# Fitting a minibinder to a UTRA domain

Near the end of the target's chain, a tyrosine offers a binder both an aromatic ring to lean on and a hydroxyl for hydrogen bonding. The target is a UTRA domain-containing protein from Gammaproteobacteria, and its partner here is a 73-residue minibinder. All the structures and binding effects that follow come from computation, not from experiment.

Target sequence: MLRTRVGAPAKAAAALGLAEGDEVIKLRRLRLLNGSPVSLETTYIPPRFLPEPAELEHSLYALWQSRGIVPEDKHFLLKAVSCSDEVAELLNVPCGAPLLHIIQTSRNAQGEALEFSDILCRSDVYEFEVNG

Starting binder: QEVRVRFSRRILRKFARGEDPELEFRLRSGKGGDSDDEFEVILLIAAALLAAKRIAARVADKESVTVTARRKQ

Folding the sequences together gives this model.
Amino acid sequence: MLRTRVGAPAKAAAALGLAEGDEVIKLRRLRLLNGSPVSLETTYIPPRFLPEPAELEHSLYALWQSRGIVPEDKHFLLKAVSCSDEVAELLNVPCGAPLLHIIQTSRNAQGEALEFSDILCRSDVYEFEVNG
Amino acid sequence: QEVRVRFSRRILRKFARGEDPELEFRLRSGKGGDSDDEFEVILLIAAALLAAKRIAARVADKESVTVTARRKQ
């Protein structure tokens, strides 16, 4: 897991109600299933909700629950995208492979944005049936 | 666990033309819901979207189609 303090990129700043370049915590995780990569997650968090990033060991939401921080209102934008060369290498999929792209913003009950997450997930772990 | 998603002709024709419309969902947690299960539903919906995009040219003349998505065992 990568944990760094960075200036918020434009999309994250807009989603979090911050100015571009404002300090945020960036998390980057490569998630595994049975030892194989399945998703690449990039999450931006306002520092007041993760003031000590080193304290995060496993689950952001578990840490937040222990501190009374509750992501009550979640917003998802869903896309299908073609995999870039860099992401293909990280996820061990062919270049150009179709990926599930999820953009998530979570807010607490007070309407404060807690996170902006950009998630790319392998699509080949799902099966489909078409009716109609 | 599976999800069924219905895609209208209008959306299917957009996919067939190479457009990439976004689907938007909003969830409010008032339940003692499991966030991992909740996210799995979102992934299944995204998977159904991908499937619809891939078949759109073959089914663009239909009024709608339903895609069922589930995780492989």

The binder's second strand pairs with the target's E72 to L78 stretch, and its third strand pairs with the stretch that holds the tyrosine, Y126. Between them, the binder's second helix covers a hydrophobic patch that includes target F76, L78, L100 and I102.

Each mutant makes one substitution in the template, the best binder so far, which is initially the starting design.

## The rim of the interface

What does D20F do to a binder loop whose aspartate only grazes target A80?

Prediction: Computed affinity falls sharply, and the template stays as it is. The mutant cannot be placed on the target with confidence, so there are no contacts to explain the loss. The loop may need a small polar residue here to hold its shape.

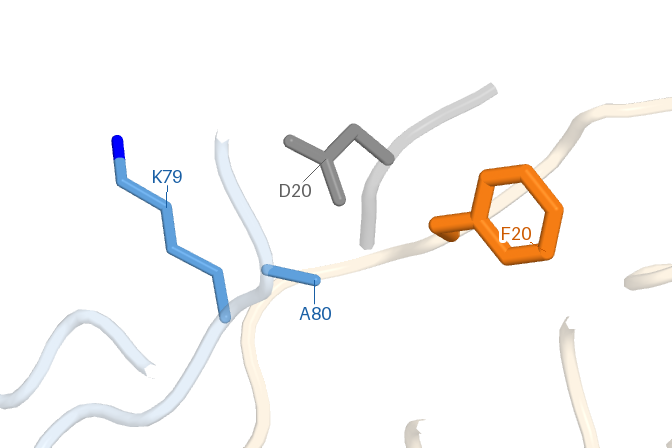
D20F near target K79 and A80, with the old side chain in gray, the new one in orange and target residues in blue. Each close-up shows one of several predicted models, with close polar atoms joined by dashes; the text goes by what most predictions agree on, which may be fewer bonds.

In the binder's third strand, V65 brushes target V130 and N131. How does the extra carbon of V65I affect binding?

Prediction: Modelled affinity is about the same, so valine stays. Isoleucine does settle against target V130, but that contact seems to add little.

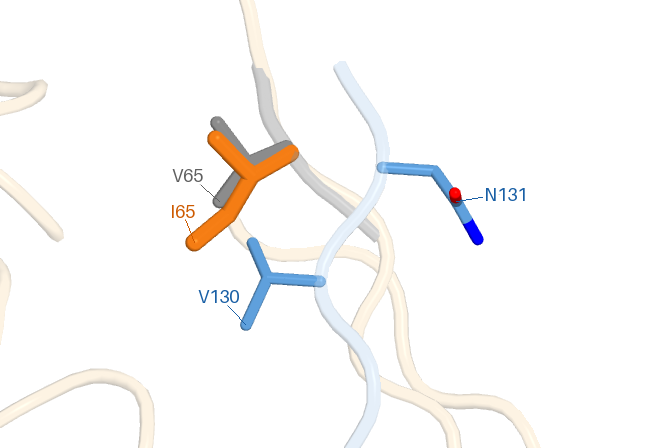
V65I beside target V130 and N131.

## The helix across the target's sheet

Binder S35, at the start of the second helix, makes only glancing contact with target Y61 and K74. What happens with S35P?

Prediction: Affinity is predicted to rise, and this mutant becomes the template. The proline rests on target Y61, although binder S29 stops packing against target E72, and binder A47 and A69 lose touch with target F128. Proline often fits well against aromatic rings and at helix starts, and either property could explain the gain.

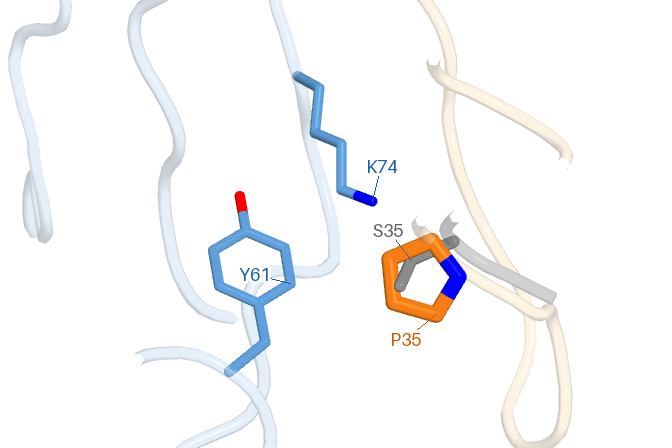
S35P with target Y61 and K74.

Farther along the helix, binder L44 lies against target Y126. Does moving its branch point with L44I matter?

Prediction: Expected affinity hardly moves, and leucine is kept. Isoleucine meets the same tyrosine, and binder A47 gains contact with target L100. The two hydrophobic shapes appear interchangeable here.

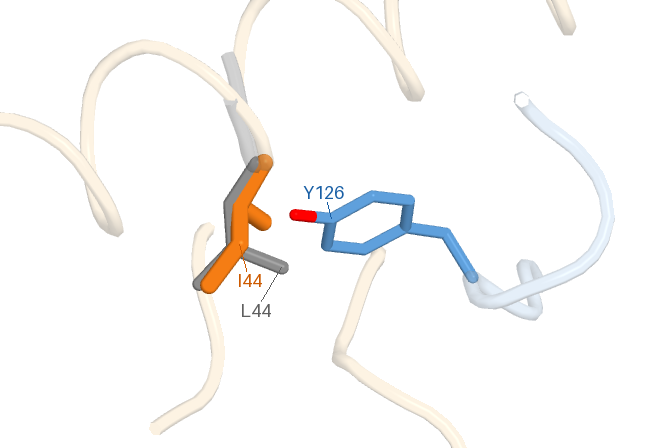
L44I next to target Y126.

Binder E38 forms a salt bridge with target K74. What follows when E38R reverses the charge?

Prediction: Computed affinity falls, so glutamate remains. Arginine finds no lasting partner, and binder P35 leaves target Y61, though binder S29 regains its packing with target E72. The likely cost is replacing an attractive pair with neighboring positive charges.

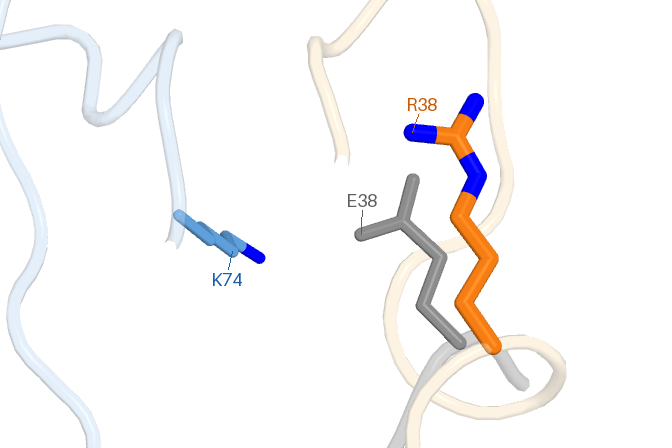
E38R near target K74.

Binder A47 touches target Y126 with only a methyl group for a side chain. How does the long, charged side chain of A47K fare?

Prediction: There is a fall in modelled affinity, and alanine stays. The lysine hydrogen-bonds to the backbone of target S123 and lies against target F128. Other contacts shift too: binder L43 reaches target Y126, for example, while binder F39 loses target F76 and I102. Making room for lysine probably disturbs the helix's hydrophobic fit more than a new hydrogen bond can repay.

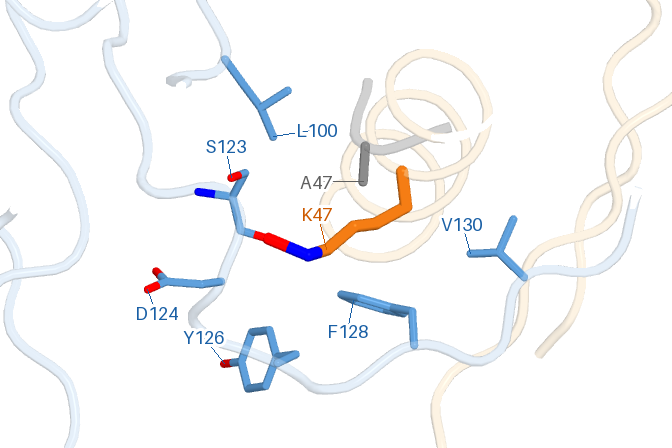
A47K among target L100, S123, Y126 and F128.

One turn later, binder A51 sits against target F128. What if A51W offers that ring an aromatic partner?

Prediction: Affinity is expected to fall, and the substitution is dropped. Tryptophan contacts target F128 just as alanine does, with no new partner to show for its size. The space may simply suit a small residue.

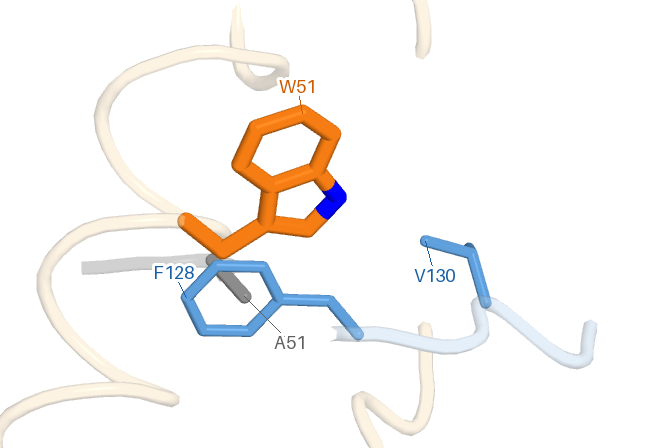
A51W with target F128 and V130.

## Along the target's edge strand

Binder E22, in the loop just before the second strand, leans on target K79. What comes of trimming it with E22A?

Prediction: Modelled affinity rises, and E22A joins S35P in the template. Alanine still touches target K79, and binder D20 now packs against that lysine too. Glutamate might look like the natural partner for lysine, but a smaller residue may let the loop settle and bring its aspartate closer.

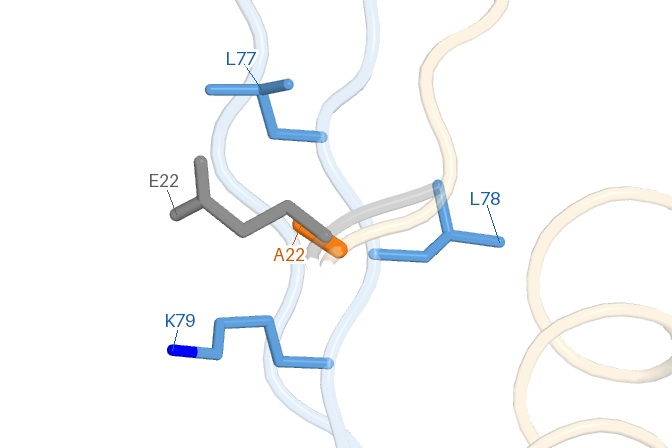
E22A beside target L77, L78 and K79.

Just past the other end of that strand, binder S29 shares a backbone hydrogen bond with target E72. What is the effect of S29R?

Prediction: Computed affinity holds roughly level, and serine is retained. Arginine keeps the backbone bond and lies along target V70 and E72, while binder K62 gains a hydrogen bond to the backbone of target G132. Such peripheral contacts may only offset the cost of ordering a flexible side chain.

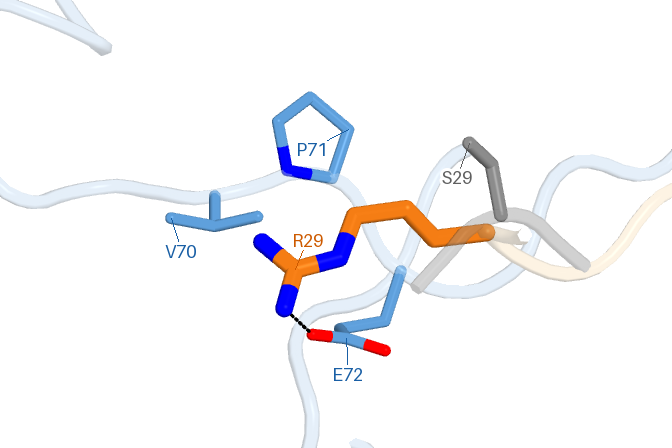
S29R with target V70, P71 and E72.

Within the strand, binder E24 hydrogen-bonds to target H75 and packs against both it and target L77. Does shortening the acid with E24D change anything?

Prediction: No real change in affinity is expected, so the template keeps glutamate. Aspartate makes the same contacts, which suggests that either length can reach the histidine.

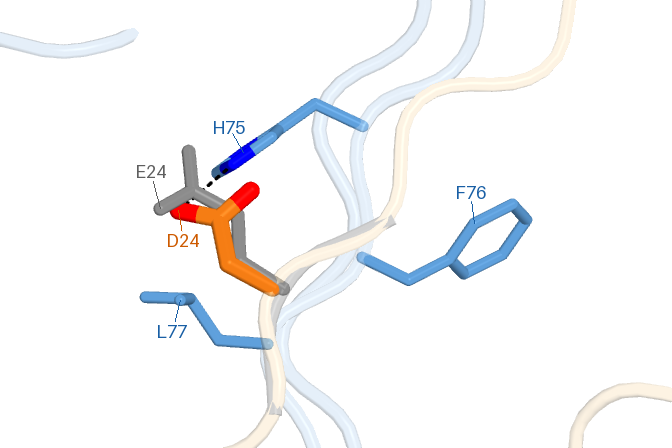
E24D opposite target H75, F76 and L77.

## Around target Y126

Binder L44 still rests on target Y126. How does L44I behave now that the template carries E22A?

Prediction: Once again, modelled affinity stays about level and the substitution is left out. As before, isoleucine touches the tyrosine and binder A47 picks up target L100. The altered loop appears to have little bearing on this position.

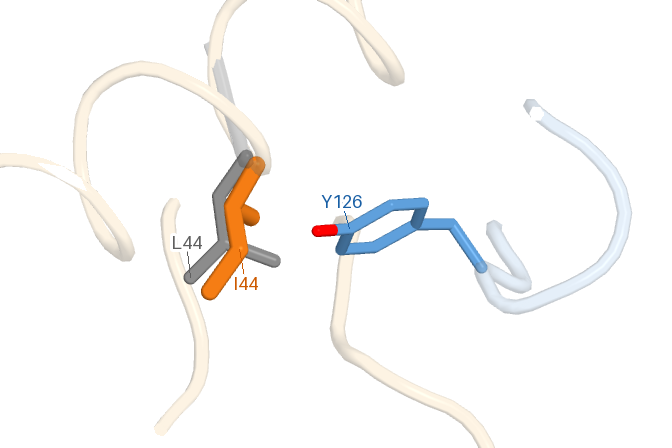
L44I against target Y126.

What if that same leucine, packed against target Y126, turns polar through L44Q?

Prediction: This brings a rise in computed affinity, and L44Q enters the template. Glutamine maintains the contact with target Y126, binder E40 now packs against the tyrosine and hydrogen-bonds to it, and binder L43 reaches it as well. Compared with leucine or isoleucine, an amide may better suit the tyrosine's partly polar surroundings and help its neighbors close in.

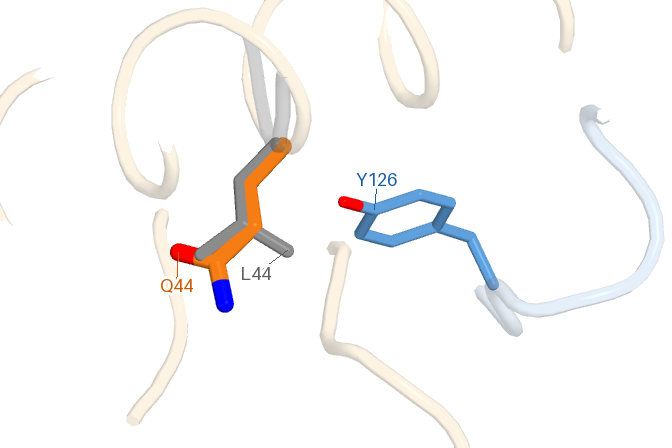
L44Q against target Y126.

## The paired strand and the ends of the helix

Binder L23 joins the strand pairing through a backbone hydrogen bond with target L78. What does L23I, with a residue common in strands, do here?

Prediction: Expected affinity falls, and leucine keeps its place. The backbone bond survives and nothing else shifts, so the contacts do not explain the result.

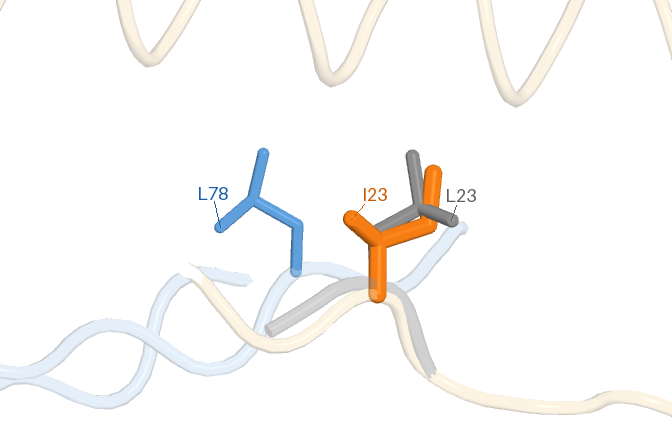
L23I beside target L78.

Back at the salt bridge between binder E38 and target K74, how does E38K compare with the template?

Prediction: The mutant's computed affinity is lower, and it is set aside. Like arginine, lysine makes no stable contact with the target. Both reversals point to a preference for negative charge opposite target K74, though neither separates the lost attraction from added repulsion.

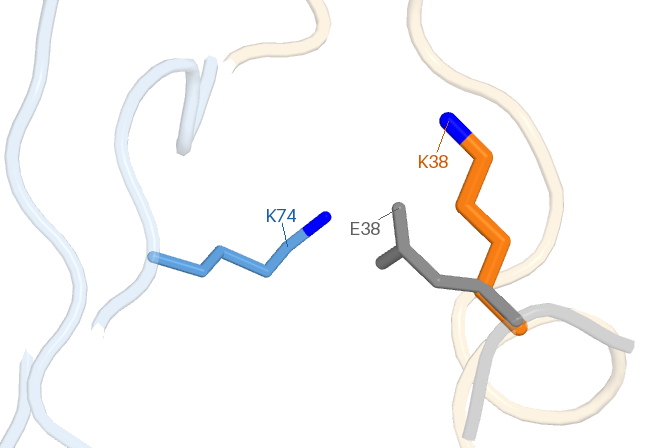
E38K near target K74.

Binder A51 remains in contact with target F128. What happens when A51K puts a flexible, charged chain there?

Prediction: Modelled affinity drops, leaving alanine in place. Lysine touches target V130 instead, and binder A47 meets target F128. Elsewhere, binder D20 loses a salt bridge to target K79, binder E40 its packing with target Y126, and binder K53 a hydrogen bond to the backbone of target A80. Together with the tryptophan result, this suggests that large side chains interfere with how the helix sits.

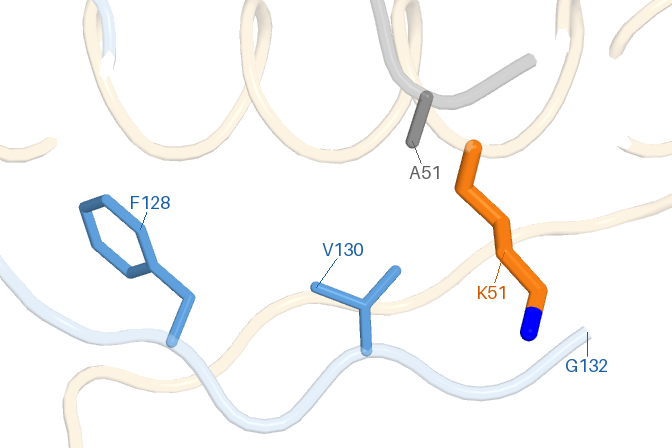
A51K with target F128, V130 and G132.

Another turn along, binder I55 contacts target V130. How is the aromatic ring of I55F received?

Prediction: Affinity is computed to be much the same, so isoleucine stays. Phenylalanine spans target F128 and V130. There seems to be room for bulk here, but little reward for it.

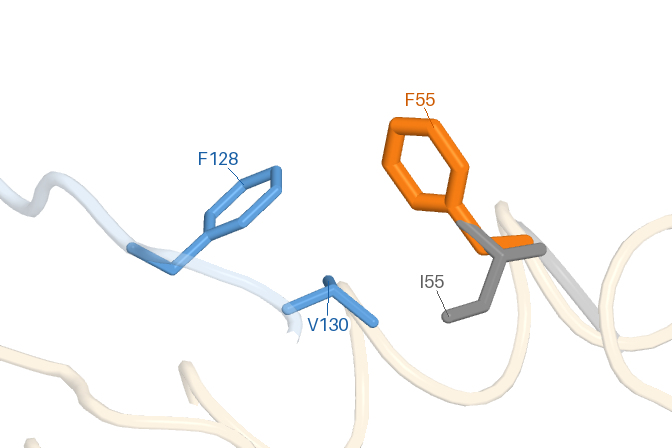
I55F alongside target F128 and V130.

In the second strand, binder L27 makes a backbone hydrogen bond with target K74 and lies on target F76. What does unbranching it with L27M do?

Prediction: The mutant roughly matches the template in expected affinity and is not adopted. Methionine preserves both interactions, and binder S29 adds a hydrogen bond to target K74. Either hydrophobic chain apparently covers the ring adequately.

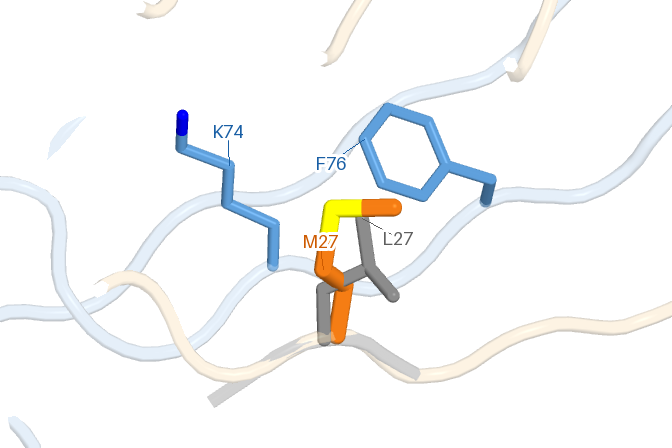
L27M with target K74 and F76.

Binder A57, late in the second helix, has no persistent contact with the target. What is the result of A57P?

Prediction: Modelled affinity is essentially unchanged, and alanine remains. Proline also stays clear of the target. It usually disrupts a helix beyond the first turn, but any distortion here may be too far from the main contacts to matter.

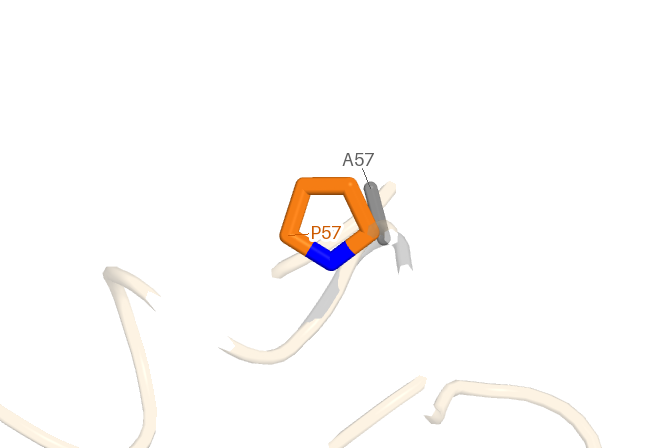
A57P, with no target residue close enough to be drawn.

Binder A22 nestles against target K79. How does A22Q, with the length of the original glutamate but no charge, perform?

Prediction: A fall in computed affinity keeps alanine in the template. Glutamine packs against target L77 instead. Binder D20 loses its salt bridge to target K79, and binder K53 its hydrogen bond to the backbone of target A80. Since alanine outperforms both glutamate and glutamine, small size probably matters more than removing the charge.

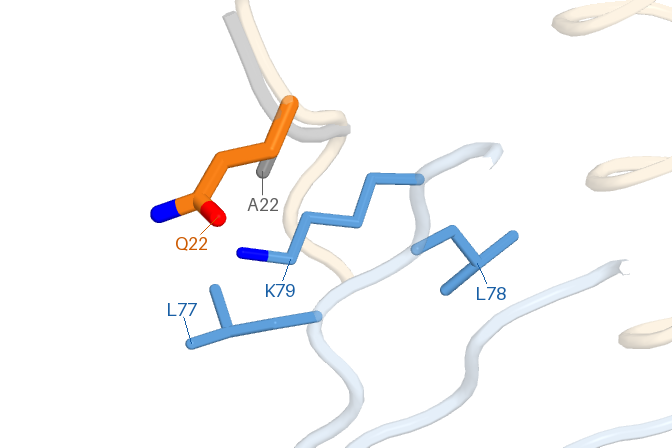
A22Q beside target L77, L78 and K79.

## What this target wants from a binder

The best design carries E22A, S35P and L44Q, and its predicted affinity is far higher than that of the starting binder. Its interface is modelled with confidence.

Final binder: QEVRVRFSRRILRKFARGEDPALEFRLRSGKGGDPDDEFEVILQIAAALLAAKRIAARVADKESVTVTARRKQ

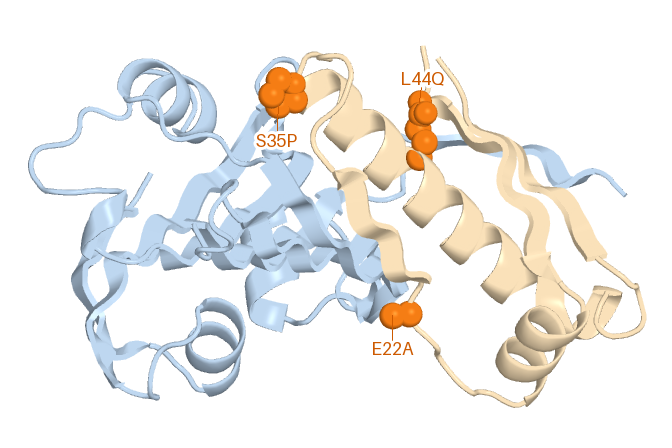
The whole final complex, with the target in pale blue, the binder in pale orange and the side chains that differ from the start as orange spheres.

The predictions favor a binder that pairs with both target strands and lays a helix between them. Binder L23, F25, L27 and S29 supply backbone hydrogen bonds on one side, and T66, T68, R70 and K72 on the other. Hydrophobic binder residues F39, I42, L43, A46, L49 and L50 cover the patch around target F76, L78, L100 and I102, though no mutant tests those helix positions directly.

Around that core, the favored binder residues are proline at 35 against target Y61, glutamate at 38 opposite target K74, and glutamine at 44, which joins binder E40 and L43 around target Y126. Near target K79, the favored loop has a small alanine at 22 and an aspartate at 20 for the salt bridge. Alanine is also preferred at binder positions 47 and 51, where the helix meets the target's aromatic rings.

The predictions argue against positive charge at binder position 38, long or bulky side chains at 22, 47 and 51, isoleucine at 23 and, most strongly, phenylalanine at 20. Extra contacts from larger residues at 29, 55 and 65 leave predicted affinity about where it was. Overall, they favor side chains that leave room for their neighbors to engage the target.